Variants of a minibinder against protein-L-isoaspartate O-methyltransferase

A histidine sits among alanine, valine, leucine and tyrosine side chains on a helix of protein-L-isoaspartate O-methyltransferase from Dikarya. That largely nonpolar patch, with several acidic residues nearby, was the target site for a 64-residue minibinder. All structures and binding outcomes described here were predicted, and none was measured.

Target sequence: MMKVDRGNYVTIPSDAYFDSPSSIGYDATISAPHMHAHAAENLLPLIKPGARILDVGSGSGYTAAVFYHLTENAKIIGIDHIPELVEFSVKNLRKDGLSPQLDSGEIIMVAADGRKGYPNEAPFDVIHVGAAAPFLPEPLVDQLASPGRMFIPIGDMMQDVWQIDKDGDGNVTKKKLFGVRYVPLTDAPART

Starting binder: NRLMEILSKYFSSNPKYRDRFRELKRKYGPAEETLEAMKRSDWEKMSPSLQIVLEIALRRAREQ

A model of the two together, with the target as the first chain:
Amino acid sequence: MMKVDRGNYVTIPSDAYFDSPSSIGYDATISAPHMHAHAAENLLPLIKPGARILDVGSGSGYTAAVFYHLTENAKIIGIDHIPELVEFSVKNLRKDGLSPQLDSGEIIMVAADGRKGYPNEAPFDVIHVGAAAPFLPEPLVDQLASPGRMFIPIGDMMQDVWQIDKDGDGNVTKKKLFGVRYVPLTDAPART
Amino acid sequence: NRLMEILSKYFSSNPKYRDRFRELKRKYGPAEETLEAMKRSDWEKMSPSLQIVLEIALRRAREQ
């Protein structure tokens, strides 16, 4: 007897899931743990003390916490378009012992359209995008510091992860890293 | 290795870990061995995010 439980839940993005099961359906970022490691390692040269970091598609807050632990005194903005995921991320970060950082504003979790970035806190030394975009969002490139690096999956059917560098003179270069499959980066929800 | 330095500083300054970290540093010496020992002894105390950062640091050290 096949046991098919209760609709088609999409796996939510979650910290520490190494082979995670679905628990709630969302339009959300889904990443394997090794992809978080690849992103962190790629971005690490730009993650210096005091780094300003934008995490688009922040989901459970797992990646934001990873970035916090990669350096000292980072300023981290996490953006997800799903308000329930943002609330979930704040709960997770507090459980992880990062309440002081949330209270001080060193870590800010926001429900918004991440494709527009977060101009009020720009520029960012590092931009991580944890959901696929159909093309490179120009606002994110604009908000990248000089020097700065963005890690972003781009595509619709077949996606490639790109490394986008802005050098100290503001010149932008793009390097294809590898193929992936991510949950699409969506517009902010039209709830009303 | 900058990441190993950051983790060593974190463990040595955080009250949750610092007594154990000092003990292990004294016993094993080099940062890589000390952090391997921290992973074995205190893994269950660590958040998932700290766990993955520690694994990244150790993997990079072995590749160098």

Binder helix 4 lay along the patch, with P48, S49, L50, I52 and V53 covering the target's Y62, A65, V66, H69 and L70. Farther along, binder I56, R59 and R60 met target A37, E41 and L44. Binder helix 1 reached the target's H69 to E72 through L3, I6, K9 and Y10. Every change below was made on the binder, starting from the best design so far.

In the first round, R59→Q likely disfavored complex formation, and by a wide margin. The arginine had formed a salt bridge with target E41, which neutral glutamine cannot do, and the variant could not be placed reliably. This alone did not establish that the charge was needed. The starting design stayed.

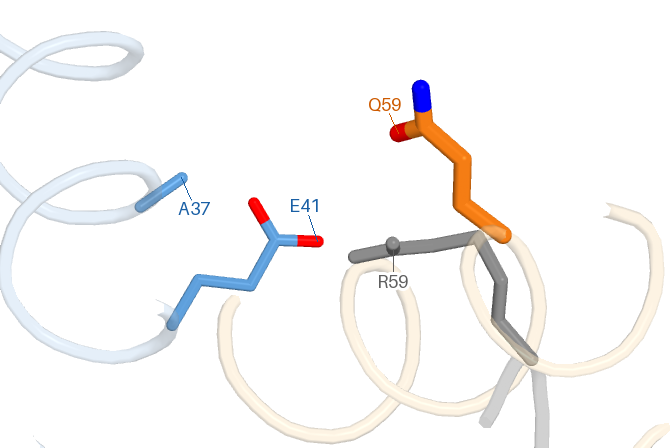
R59→Q near target A37 and E41, with the old side chain gray, the new one orange and target residues blue. Dashes in these pictures mark polar contacts in a single prediction; a bond that most other predictions lack is treated as absent in the text.

The next variant carried I6→T, S49→R and R60→P, and its predicted affinity fell far below the start. These positions had touched target L70 and T71, the Y62/A65/V66 patch, and L44, respectively. No dependable complex emerged. Arginine may have crowded the patch and proline may have disrupted helix 4, but their effects could not be separated.

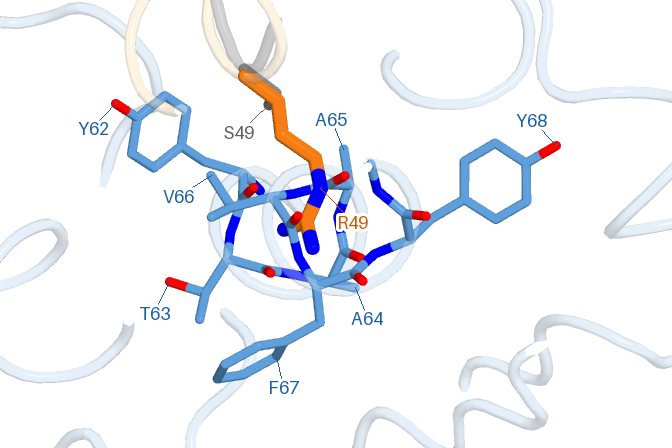
S49→R laid onto the earlier pose, near target Y62, A65, V66 and H69.

Once S49→D was introduced alone, the modelled interaction weakened sharply. Serine had fitted against target Y62, A65 and V66 while hydrogen bonding to the Y62 backbone. The aspartate variant found no convincing placement, plausibly because a carboxylate is costly to bury there, especially near target D96.

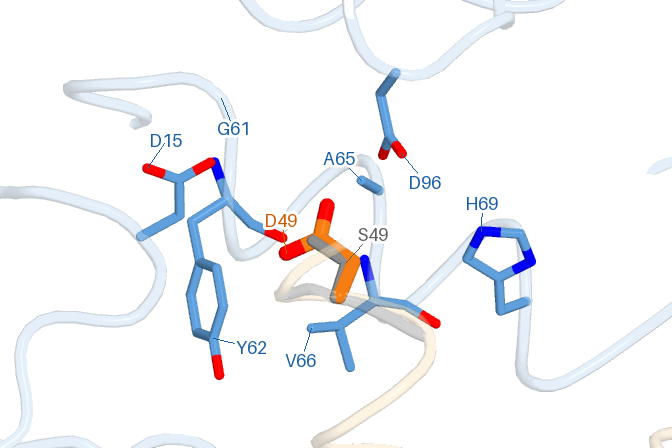
S49→D laid onto the earlier pose, near target Y62, A65, V66 and D96.

The K9→R variant was predicted to be a better binder than the start. Both side chains made a salt bridge from helix 1 to target E72, so the contacts did not explain the gain, although arginine's broad guanidinium may pair more comfortably with a carboxylate. This became the best design so far.

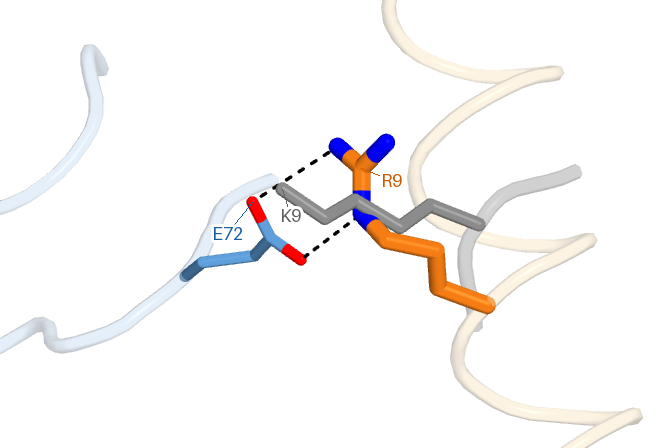
K9→R beside target E72.

Together, R2→Q, S49→F and R59→Y appeared to compromise predicted binding severely. In the best design so far, binder R2 rested on target K48 and P49, binder S49 occupied its patch with a hydrogen bond now to target D96, and binder R59 paired with target E41. The variant's position was unresolved. Phenylalanine may have been too large at 49, though either companion change could have contributed.

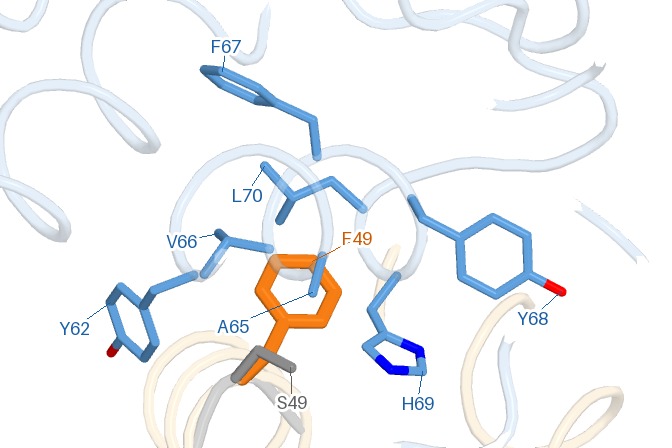
S49→F laid onto the earlier pose, near target Y62, A65, V66 and H69.

The combination I6→T, S49→A and L50→F likely favored complex formation, and all three were carried forward. Threonine kept the contact with target T71 but not E72. Alanine gave up the hydrogen bond to target D96 while staying against Y62, A65 and V66, and phenylalanine replaced leucine on target H69. Binder I52 also lost its packing against target V66. A methyl group suits a nonpolar patch, and an aromatic ring can pack well with histidine, but this round isolated neither effect.

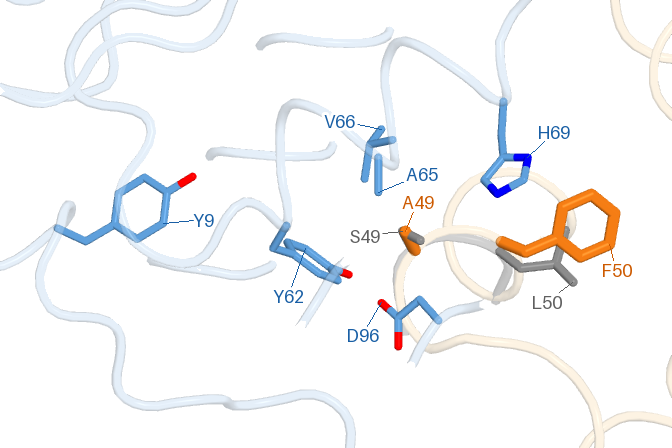
S49→A and L50→F with target Y62, A65, V66, H69 and D96.

With L3→F, Y10→F and Q51→F on the binder, computed affinity dropped far below the best design so far. Binder L3 had contacted target L70, binder Y10 had leaned on target H69, and binder Q51 had no consistent partner. Without a trustworthy model of the variant, the added bulk could not be distinguished from the missing tyrosine hydroxyl as a cause.

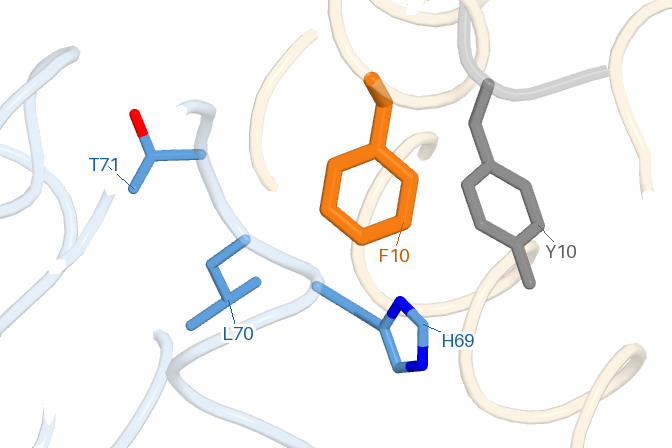
Y10→F laid onto the earlier pose, near target H69, L70 and T71.

When T6→I restored the original helix 1 residue, the predicted interaction weakened greatly. Yet isoleucine touched target E72 as well as T71, and binder R2 gained hydrogen bonds to the backbone of target I47 and L70. The contacts did not account for the loss, a reminder that added contacts need not improve a design. Threonine stayed.

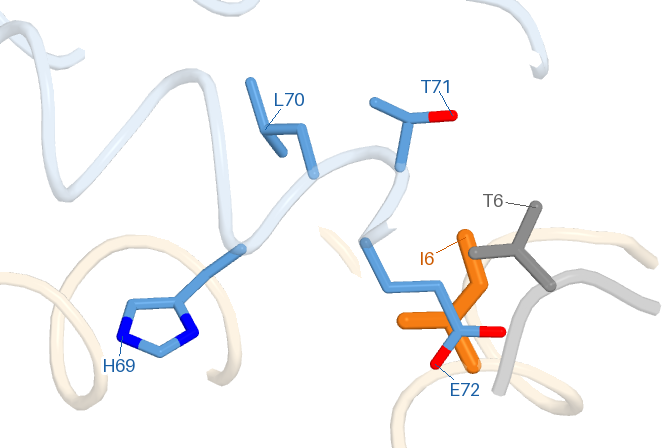
T6→I beside target H69, L70, T71 and E72.

The F50→W variant was expected to be a far worse binder than the best design so far. Phenylalanine had packed against target H69, whereas tryptophan left the binder without a well-defined placement. Its larger ring system may not have fitted the space beside the histidine.

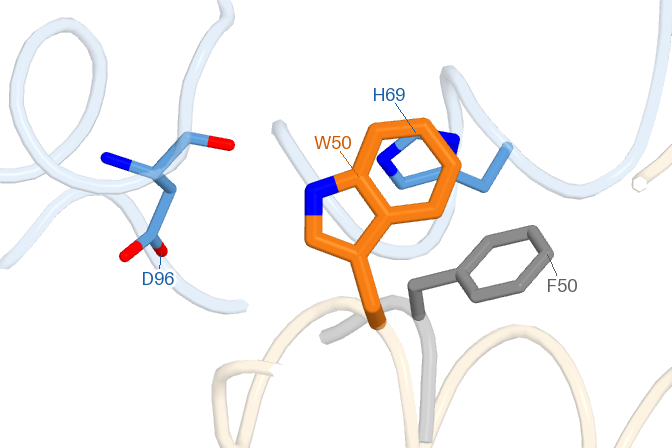
F50→W laid onto the earlier pose, near target H69 and D96.

On helix 1, T6→K, L7→Y and Y10→L appeared to damage modelled binding badly. Binder T6 had met target T71, while binder L7 grazed target H69 and binder Y10 packed against it. The new contacts could not be read with confidence. Rearranging the bulk around the histidine might have been responsible, as might the long, charged lysine.

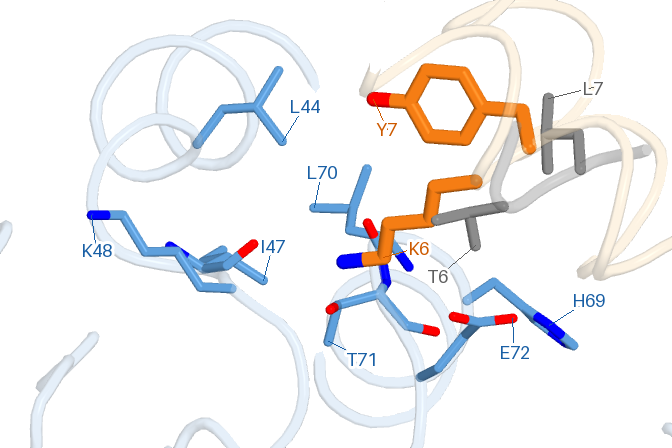
T6→K and L7→Y laid onto the earlier pose, near target H69, L70, T71 and E72.

The set R9→H, P48→I and I56→L likely disfavored complex formation strongly. It replaced the salt bridge partner of target E72, the proline against target Y62, and the isoleucine against target A37 and E41, and gave no reliable complex. Histidine is shorter than arginine and mostly neutral, and proline may have helped start helix 4, so several explanations remained open.

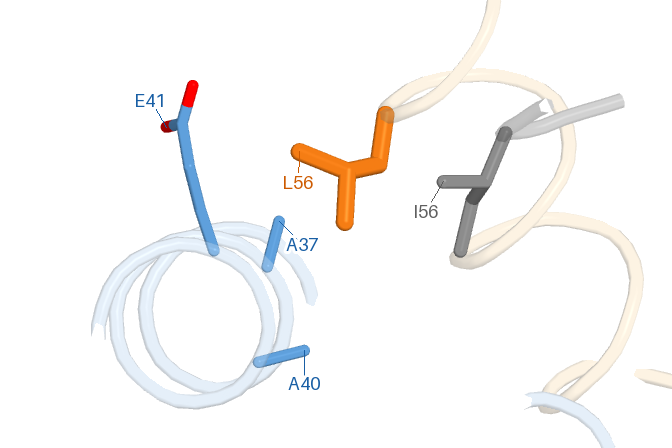
I56→L near target A37, A40 and E41.

The following variant combined T6→I, A49→P and I52→L, and predicted affinity increased over the best design so far. At 52, isoleucine had only brushed target Y62, but leucine reached target H36, A37, Y62 and V66. Proline kept alanine's contacts with target Y62, A65 and V66, and sat in the first turn of helix 4, where its ring is usually tolerated. Binder I6 again touched target T71 and E72, and binder R2 picked up target K48. Since T6→I had done poorly alone, the helix 4 changes plausibly outweighed or altered its effect, though neither was tested separately. All three were carried forward.

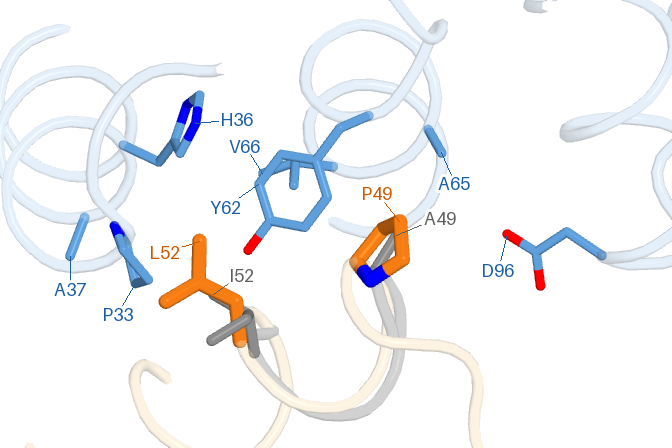
A49→P and I52→L with target H36, A37, Y62, A65 and V66.

Once V53→W, I56→H and E63→L were introduced, the computed interaction became much weaker. Binder V53 had nestled among target V66, H69 and L70, binder I56 had touched target E41, and binder E63 had no regular contact. The variant's docking was uncertain. Tryptophan in a space occupied by valine was a reasonable suspect, but an unproven one.

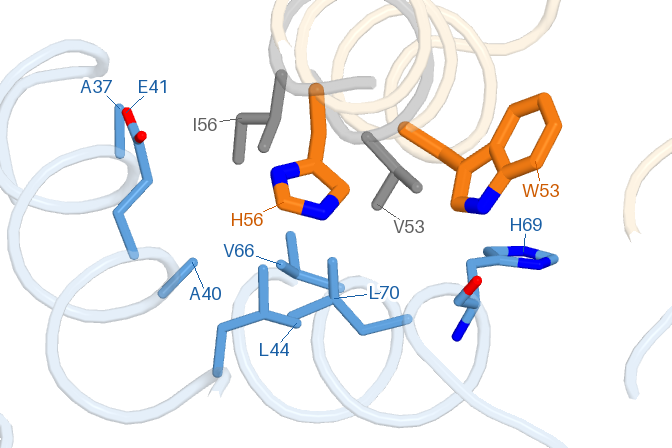
V53→W and I56→H laid onto the earlier pose, near target A37, E41, V66, H69 and L70.

The R59→V variant was predicted to bind far worse than the best design so far. The salt bridge to target E41 disappeared and valine found no lasting partner. Binder I56 also lost target E41, and binder R2 lost target K48. Beyond removing the charge, the β-branched valine may have been a poor fit for the helix.

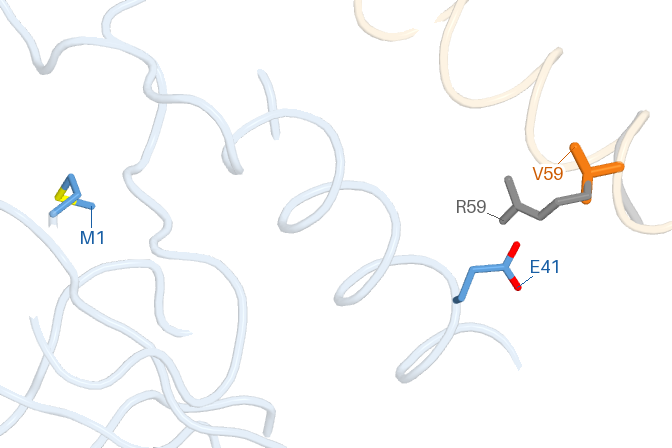
R59→V near target M1 and E41.

In combination, P49→V, R60→F and E63→W appeared to undermine predicted binding heavily. Binder P49 had filled the target's Y62/A65/V66 patch, binder R60 had lain against target L44, and binder E63 had no steady partner. No credible arrangement was found. Either the branched valine at one end of helix 4 or the large aromatics at the other could have been the cause.

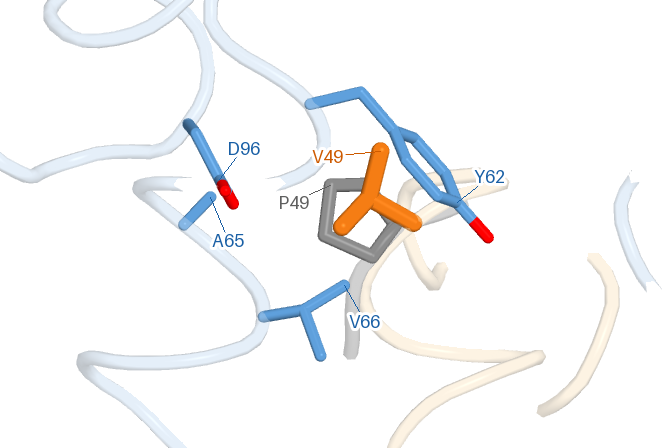
P49→V laid onto the earlier pose, near target Y62, A65, V66 and D96.

The changes L7→V, L52→R and I56→V likely made complex formation much less favorable. Binder L7 had skimmed target H69, binder L52 had sat among target H36, A37, Y62 and V66, and binder I56 had met target E41. Burying arginine in leucine's largely nonpolar niche seemed costly, but with simultaneous changes and no clear bound structure, that remained an inference.

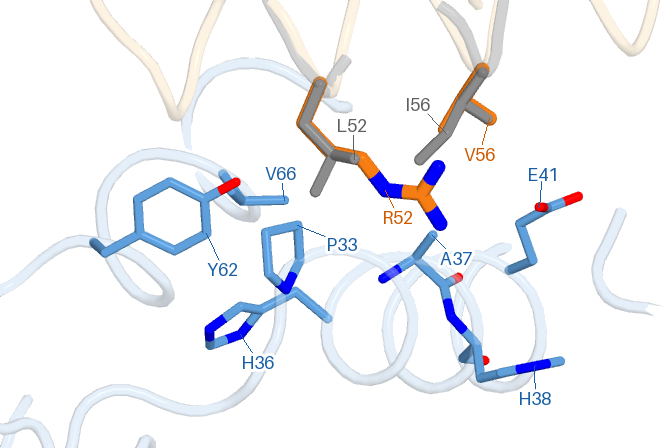
L52→R and I56→V laid onto the earlier pose, near target H36, A37, E41, Y62 and V66.

With R59→A on the binder, predicted affinity roughly matched the best design so far. Like valine, alanine lost the salt bridge to target E41, made no stable contact, and cost binder I56 its packing on that glutamate. The bridge therefore seemed dispensable here. Alanine and arginine both favor helices, which could explain their advantage over valine, though it would not readily explain glutamine's poor showing in the starting design. Arginine was kept.

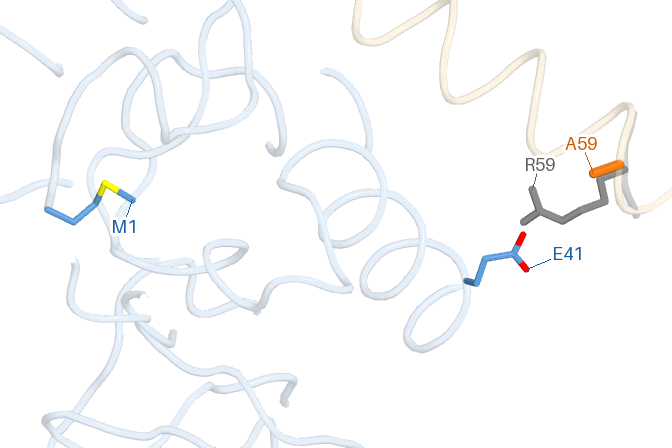
R59→A near target M1 and E41.

After F50→A was introduced, the modelled interaction weakened greatly. Alanine scarcely reached target H69, and the binder shifted. Binder R2 left target K48 for a salt bridge with E72, and binder Y10 hydrogen bonded to the side chain and backbone of target D96. These polar contacts apparently could not replace the ring's packing. Taken with the tryptophan result, this suggested a preferred size near phenylalanine or leucine, and F50 stayed.

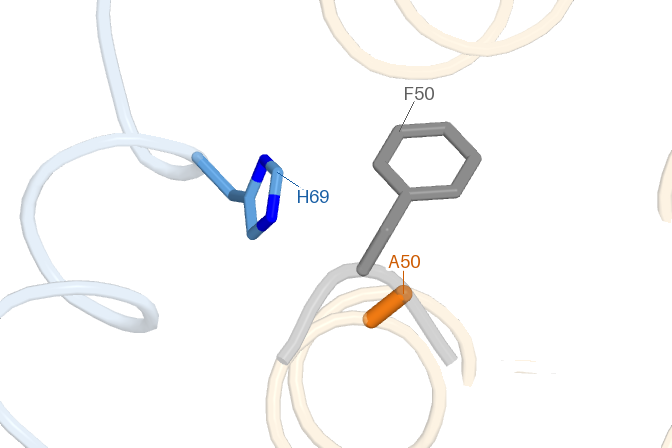
F50→A beside target H69.

The best design overall came from the twelfth round. It differed from the start by K9→R, S49→P, L50→F and I52→L, had a confidently modelled interface, and was predicted to bind far better.

Final binder: NRLMEILSRYFSSNPKYRDRFRELKRKYGPAEETLEAMKRSDWEKMSPPFQLVLEIALRRAREQ

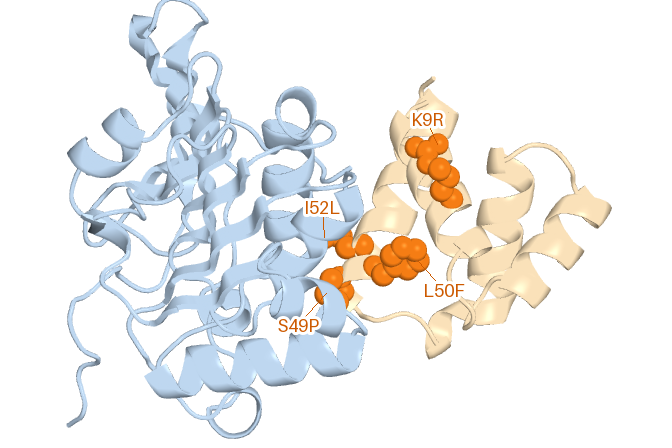
The final complex, with the target pale blue, the binder pale orange and side chains that differ from the start as orange spheres.

The predictions favored a closely fitted nonpolar face on binder helix 4. That meant proline or alanine at 49 against target Y62, A65 and V66, phenylalanine at 50 against target H69, and leucine at 52 reaching toward target H36 and A37, with binder P48 and V53 retained alongside. Around this core, they favored arginine at binder 9 for target E72, while binder S47 held target D96 and binder Y10 flanked target H69. Binder position 6 depended on its background, and 59 accepted arginine or alanine but fared badly with glutamine or valine. The other clear things to avoid were aspartate at 49 and either tryptophan or alanine at 50. Bulky residues at 49 or 53 and a charge at 52 also looked unfavorable, though they were only tried alongside other changes.